The surface this nanobody covered on its target, an archaeal dihydroneopterin aldolase, was mostly helical, with bits of strand and loop around the edges. It offered a mix of small polar, nonpolar and charged side chains. None of the structures or outcomes here was checked in an experiment; all of them are model predictions.

Target sequence: MAENTITERDNVFFEAGIKLGALYHQFTGSPVSLKTVESLETAIAQSISVQPCVEQITVSIDRDMVRSKLNDEFGYCELEGRMLNVQIDVKYGSVRAHVSMEFNKELDYPLMKIDKVY

Starting nanobody: QVQLQESGGGLVQAGGSLRLSCTTSGRTDDILLLSWFRQAPGEEREFVGAIPWEDGVTYYADSVKGRFTISRDNAKNTFYLQMNSLKTEDTAVYYCAAYKKTKRGIIDAAAYWGQGTQVTVSS

Predicted structure:
């Protein structure tokens, strides 16, 4: 065996990172309004939940931030990463991880992180 | 319960167009979202796009933006996937799905799926 062994732990983190990155890239910029925010949360979660290794996903979009950015003329804004709160449970083999994306005010950045591994 | 039936699949040359239909029946009164997915042989099932039940705002995967359009005809209980500028990479079984509103307002997976329709794009 080579001196570098790829483990189930390595793969679960890789899969988790791919899911968070794909979610962010695919959906930021999408139009959103207070009337459609629930449907957009559902669309994001549905898109990810059918992918392998995903056991559970929760998507929440900050309604106060959406409201603050609405275009008065048309009543919508574009989804920004700072509006997203996402949690994903992933499994690879016998290893599970809980990962999240949440806006970090100090970094001014939607931080993606590993919360827990089992 | 809600039943979904896809139709309109077939063989088409690259660059061509095809329109898929998904007819809904049964209890539709609390559907939140209608969506299209696809699965190529040996690949994961992939999100294509979605339309909320109560609004005409549509969402698309990056791979199909600008080429595919979702629309709905409520009088016929049917929603559509118009596929233009087709590529061989679009070859897949296409599925429609419906999600119903849950009490928690987040996916608790009340998803209903059609049986799928084959789309084959030849060069």
């Amino acid at each position: 065996m080579a001196e570098n062994t790829i483990t189930e732990r390595d793969n679960v983190f890789f899969e988790a990172g791919i899911k968070l990155g794909a979610l962010y890239h695919q959906f930021t910029g999408s139009p959103v309004s207070l009337k459609t925010v629930e449907s957009l949360e559902t669309a994001i979660a549905q898109s990810i939940s059918v992918q392998p290794c995903v056991e559970q996903i929760t998507v929440s979009i900050d309604r106060d931030m959406v409201r603050s950015k609405l275009n008065d003329e048309f009543g919508y804004c574009e989804l920004e990463g700072r509006m997203l709160n996402v949690q994903i449970d992933v499994k690879y083999g016998s290893v599970r991880a809980h990962v999240s994306m949440e806006f970090n005010k100090e970094l001014d950045y939607p931080l993606m992180k590993i919360d827990k591994v089992y | 319960q809600v039943q979904l039936q896809e139709s309109g699949g077939g063989l088409v040359q690259a660059g061509g167009s095809l329109r898929l239909s998904c007819t809904t029946s049964g209890r539709t009164d609390d559907i939140l979202l209608l969506s299209w997915f696809r699965q190529a042989p040996g690949e994961e099932r992939e999100f294509v796009g979605a339309i909320p039940w109560e609004d005409g705002v549509t969402y698309y995967a990056d791979s199909v933006k600008g080429r595919f359009t979702i629309s709905r005809d409520n009088a016929k209980n049917t929603f559509y996937l118009q596929m233009n500028s087709l590529k061989t990479e679009d070859t897949a079984v296409y599925y429609c799905a419906a999600y119903k509103k849950t009490k928690r307002g987040i996916i608790d997976a009340a998803a209903y799926w059609g049986q799928g329709t084959q789309v084959t794009v030849s060069s």

Residues are numbered sequentially along each chain, not by an antibody scheme. In the starting model, the binder's CDR1 and CDR3 met the target's helical stretch from E38 to Q46, while CDR2 lay against target S30, P31, T36, S39 and L40. The framework took part too, with binder F37, F47 and W113 together covering target F27, Q46, S47 and V50. A script chose the changes and made each on the best design so far, which I'll call the parent.

Carrying Y59L, the binder in trial 1 was predicted to bind far worse than the parent. This CDR2 tyrosine had rested against target S30 and L40, and with leucine the model found no reliable placement for the binder. Leucine is hydrophobic but lacks the flat ring and hydroxyl, so greasiness alone apparently wasn't enough.

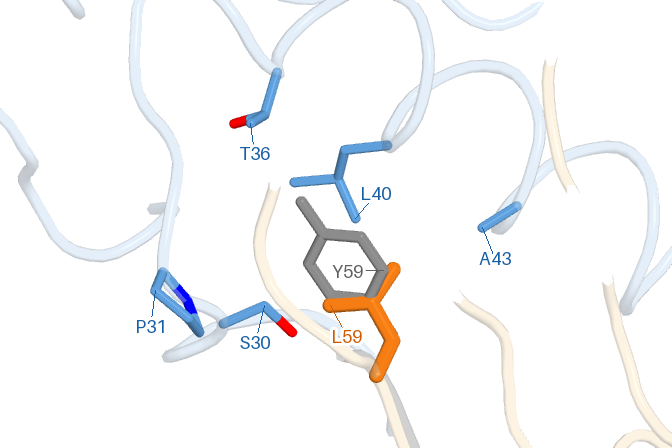
Y59L laid onto the parent's pose, with the old side chain gray, the new one orange, and target S30, P31, T36, L40 and A43 blue. Dashes in these pictures mark polar contacts in a single prediction; the text follows the consensus of the predictions, so the two can differ.

When L32G was introduced in trial 2, the modelled complex was much weaker. The CDR1 leucine had leaned on target E38 and T42, whereas the variant had no well-defined binding position. Glycine removes the side chain and makes the backbone more flexible, and either could have hurt.

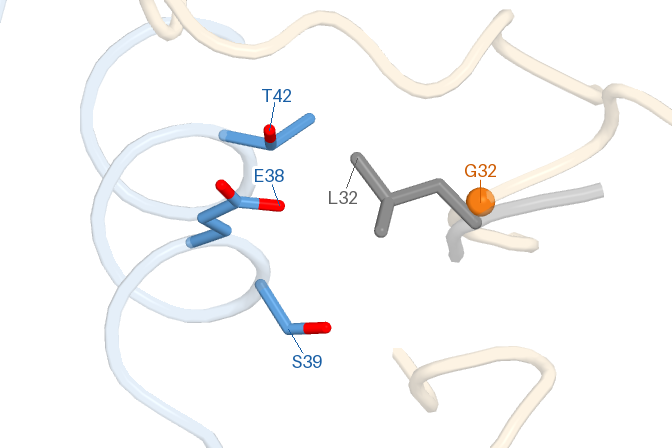
L32G beside target E38, S39 and T42.

When I106Y went into the parent in trial 3, predicted binding was left essentially unchanged. The CDR3 isoleucine had only grazed target T58, and tyrosine merely brushed Q56 and T58, which suggests a peripheral position. Elsewhere, binder D55 gained a hydrogen bond to target Y76 and binder V57 settled against that same residue, with no net benefit. The change wasn't kept.

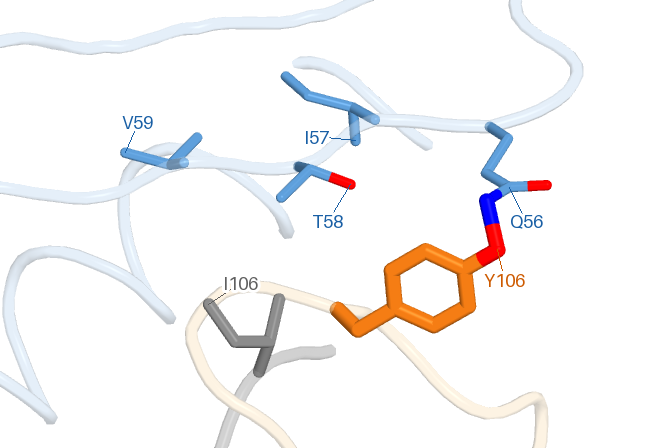
I106Y with target Q56, I57, T58 and V59.

With P52K in trial 4, the binder's computed hold on the target loosened sharply. The CDR2 proline had sat against target S39, and the lysine variant couldn't be placed with any certainty. I suspect a long, charged chain fitted poorly where a compact ring had been, though proline may also have held the loop in shape.

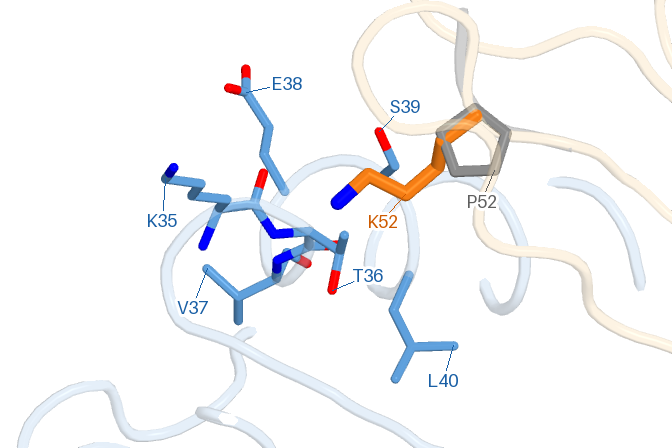
P52K laid onto the parent's pose, alongside target K35 through L40.

If I had to sum up the prediction for A50W, trial 5, in a word, it'd be worse, and by a lot. This CDR2 alanine had been in faint contact with target A43, and tryptophan left the binding mode unresolved. A light contact needn't mean spare room, and the large indole probably had nowhere to go.

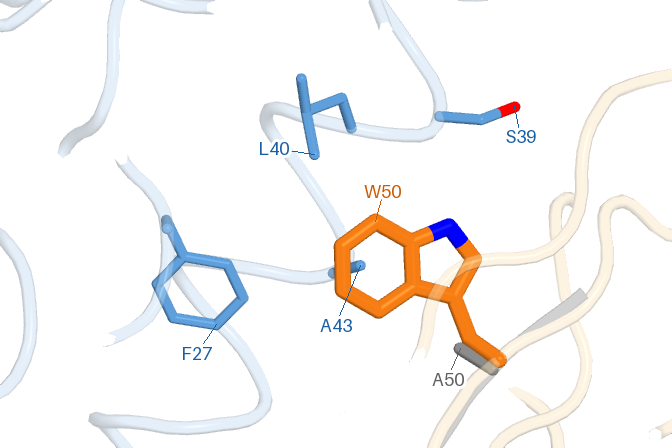
A50W among target F27, S39, L40 and A43.

Carrying R104G, the binder in trial 6 improved on the parent in predicted binding. Neither arginine nor glycine at this CDR3 position touched the target consistently, so direct contacts don't explain the gain. A backbone hydrogen bond did appear between binder E54 and target K35, so an indirect adjustment of the loops is possible. R104G was carried forward in the new parent.

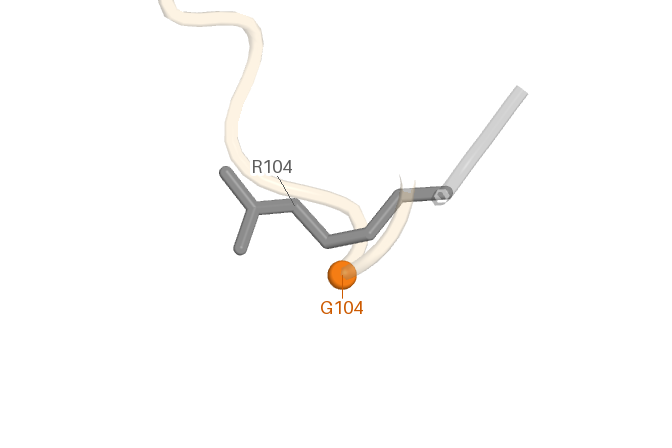
R104G, with no target residue close enough to be drawn.

When Y59N was introduced in trial 7, the predicted complex was far weaker. In this parent the tyrosine lay against target S30, P31 and L40 and hydrogen bonded to the P31 backbone. Asparagine gave no dependable pose. It can form hydrogen bonds, but was presumably too short to make this one or to cover the same surface.

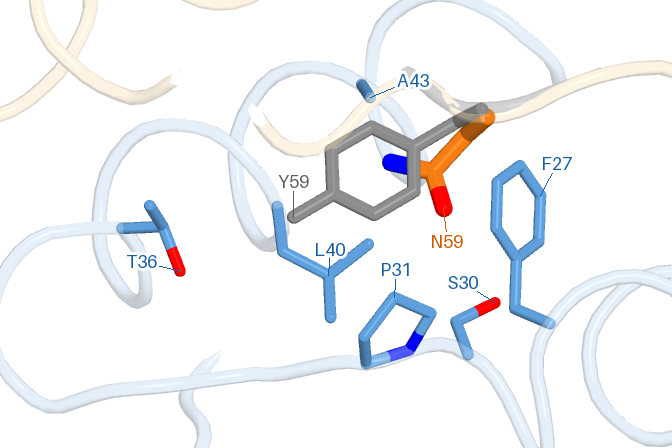
Y59N laid onto the parent's pose, near target F27, S30, P31, T36, L40 and A43.

When L32Y+D55G went into the parent in trial 8, computed binding was greatly weakened. Binder L32 had contacted target E38, S39 and T42, with a backbone hydrogen bond to S39. In CDR2, D55 had touched target T36 and hydrogen bonded to Y76. The variant had no settled position on the target. Crowding by tyrosine and loss of the aspartate are both plausible causes, and this trial couldn't separate them.

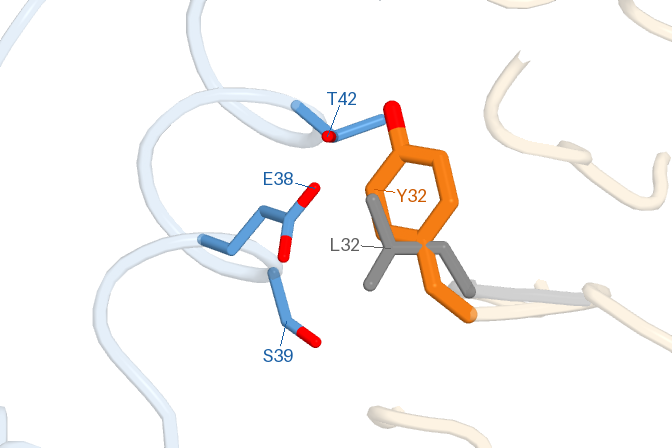
L32Y laid onto the parent's pose, beside target E38, S39 and T42.

With L33G+G105D in trial 9, the binder's modelled grip loosened drastically. L33 in CDR1 had nestled against target T42 and A43, while G105 in CDR3 only skimmed target T58. No trustworthy arrangement emerged for the variant. Losing the leucine's packing seems the likelier cause, but the added negative charge may have contributed.

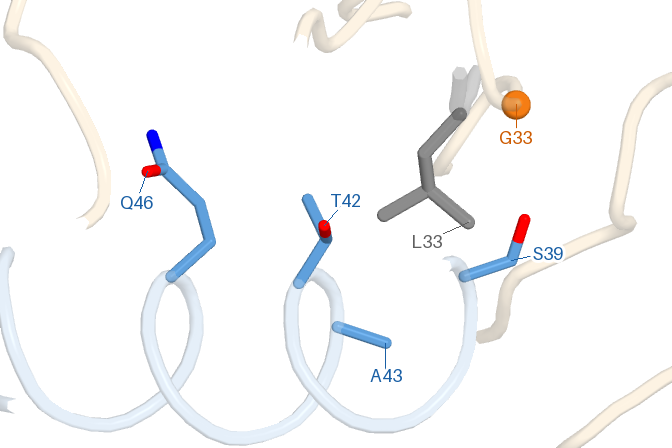
L33G with target S39, T42, A43 and Q46.

My one-word verdict on K101M, trial 10, would be worse, with a large predicted loss. This CDR3 lysine had lain along target E38 and formed a salt bridge with it, and the methionine variant couldn't be positioned reliably. Methionine keeps a long, flexible chain but drops the charge, which points to the salt bridge as the part that mattered.

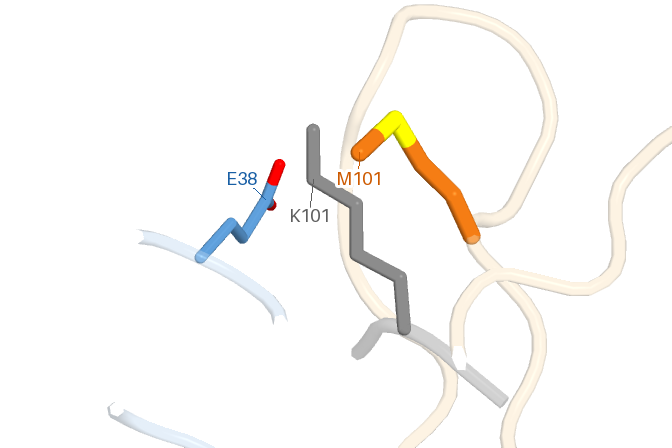
K101M next to target E38.

Carrying L33Y, the binder in trial 11 was badly impaired in predicted binding relative to the parent. The leucine's fit against target T42 and A43 gave way to an uncertain pose. Those small side chains let a partner come close to the helix, where a longer, rigid aromatic ring may have been hard to accommodate.

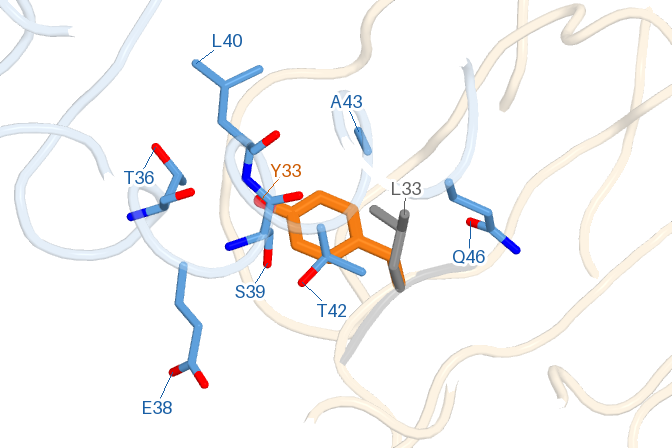
L33Y laid onto the parent's pose, with target residues including S39, T42, A43 and Q46.

When A50I+Y99T was introduced in trial 12, the computed complex was much weaker. Binder A50 had just reached target A43, and Y99 in CDR3 had pressed on target T42 and Q46. The variant yielded no clear complex to inspect. Extra bulk at position 50 would fit the A50W result, but I couldn't assign the loss to either change alone.

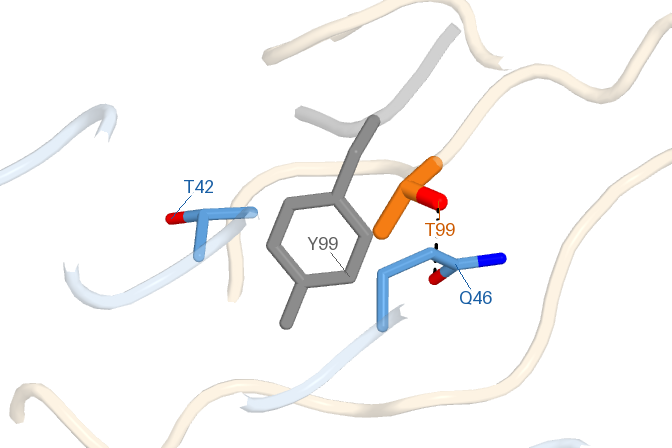
Y99T beside target T42 and Q46.

When Y59F went into the parent in trial 13, predicted binding fell steeply. Phenylalanine kept the ring that had met target S30, P31 and L40, yet the binder no longer found a definite position. Only the hydroxyl was missing, which implicates the hydrogen bond to the P31 backbone. Taken with leucine and asparagine, this suggests the site needed a hydroxyl held out at the full reach of the ring.

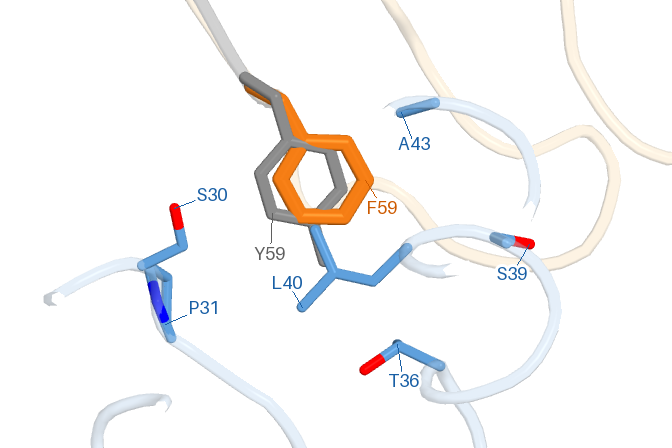
Y59F among target S30, P31, T36, S39, L40 and A43.

With D55I in trial 14, the binder's expected hold on the target became far looser. Aspartate had touched target T36 and hydrogen bonded to Y76, while isoleucine left the pose in doubt. Its branched, nonpolar side chain can't accept that bond, and it may also have suited the bend of CDR2 poorly.

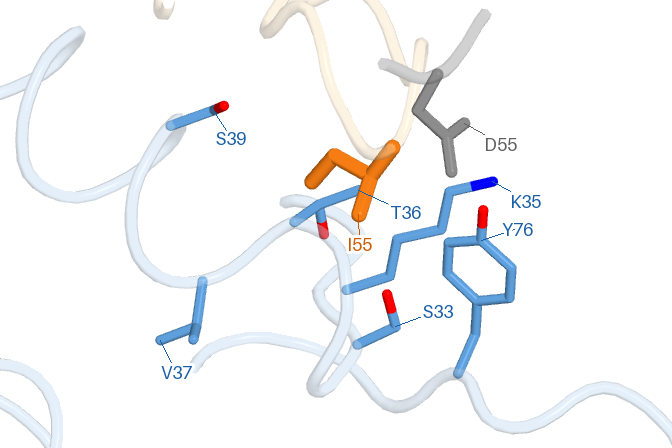
D55I laid onto the parent's pose, near target S33, K35, T36, V37, S39 and Y76.

In a word, L33M in trial 15 was worse, and the predicted drop was large. Methionine is usually a mild substitute for leucine, but here the packing on target T42 and A43 was replaced by no convincing binding mode. I'd infer that leucine's branched shape counted as well as its hydrophobicity.

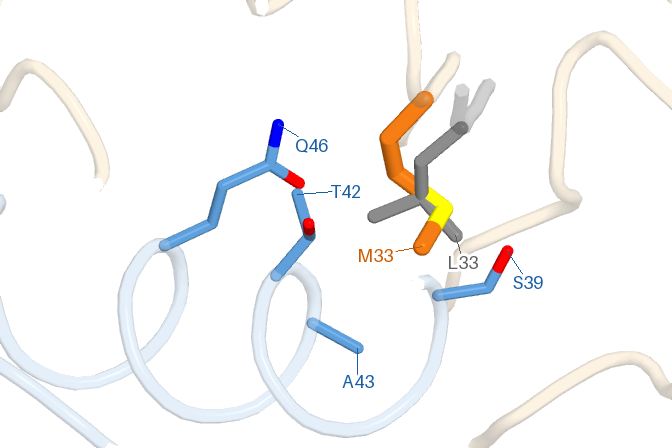
L33M alongside target S39, T42, A43 and Q46.

Carrying L33A, the binder in trial 16 was computed to bind much more poorly than the parent. It had no secure placement, and a methyl group was probably too short to fill leucine's space against target T42 and A43. With smaller, larger and similarly sized replacements all losing, this position looked like a close shape match.

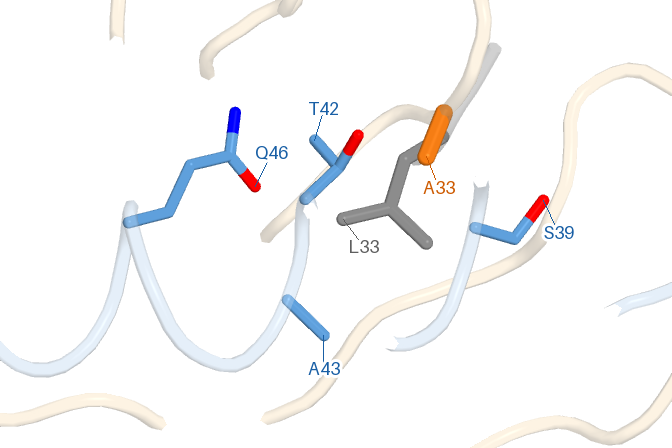
L33A near target S39, T42, A43 and Q46.

When V57F+G105R was introduced in trial 17, the predicted complex was tighter. In CDR2, valine had contacted target P31 and Y76, and phenylalanine kept both while extending to V32 and T36. A broad ring is a natural partner for proline, valine and tyrosine. Arginine at binder position 105, like glycine before it, only grazed target T58. The contacts make V57F the likelier contributor, but neither change was tried alone.

The gain came even though binder D55 lost its contact with target T36, and the backbone hydrogen bonds from binder L32 to target S39 and from binder E54 to target K35 disappeared. Both changes joined R104G in the parent.

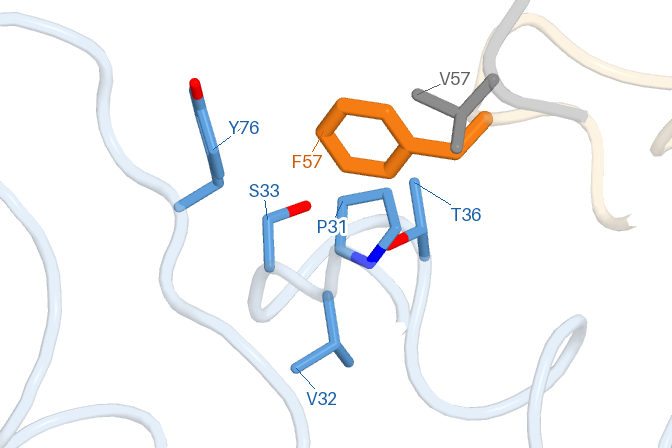
V57F with target P31, V32, S33, T36 and Y76.

When Y99V went into the parent in trial 18, modelled binding was greatly improved. Valine sat against target T42 and Q46 just as tyrosine had, so the list of partners doesn't explain the gain. Perhaps a compact nonpolar side chain let CDR3 seat more comfortably on the helix. Similarly sized threonine had been part of a losing variant, but it is more polar and came with A50I in an earlier parent. Y99V was kept.

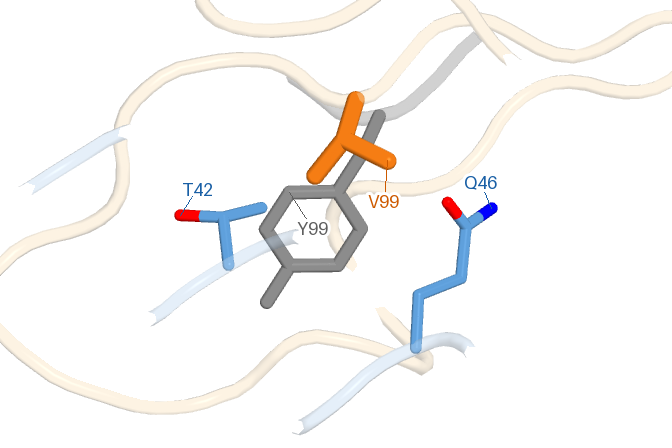
Y99V next to target T42 and Q46.

The best design overall was V57F+R104G+G105R+Y99V, which had a confidently modelled interface and was predicted to bind far better than the starting nanobody.

Final sequence: QVQLQESGGGLVQAGGSLRLSCTTSGRTDDILLLSWFRQAPGEEREFVGAIPWEDGFTYYADSVKGRFTISRDNAKNTFYLQMNSLKTEDTAVYYCAAVKKTKGRIIDAAAYWGQGTQVTVSS

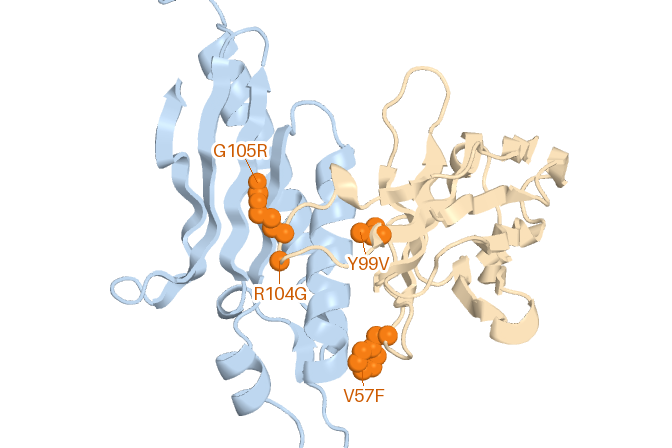
The whole final complex, with the target pale blue, the binder pale orange and the side chains that differ from the start as orange spheres.

For a binder to this surface, the predictions favored closely fitted nonpolar side chains along the target helix. That meant binder L33 on target T42 and A43, binder V99 on target T42 and Q46, binder L32 on target E38, and binder P52 on target S39. Beside the helix they favored aromatics: a tyrosine at binder position 59, able to hydrogen bond to the target's P31 backbone, and probably a phenylalanine at 57, spanning target P31, V32, T36 and Y76. They also favored a positive lysine at binder position 101 opposite target E38, the polar aspartate at 55, and, for less clear reasons, glycine over arginine at 104. Binder S35, hydrogen bonded to target Q46, completed the interface along with binder F37, E44, F47, I107 and W113, though none of these was varied.

The things to avoid, going by the same predictions, were bulk at binder position 50, glycine at 32, lysine at 52, isoleucine at 55 and loss of the charge at 101. I'd be most careful with binder L33 and Y59, where even the conservative changes to methionine and phenylalanine carried a large predicted cost.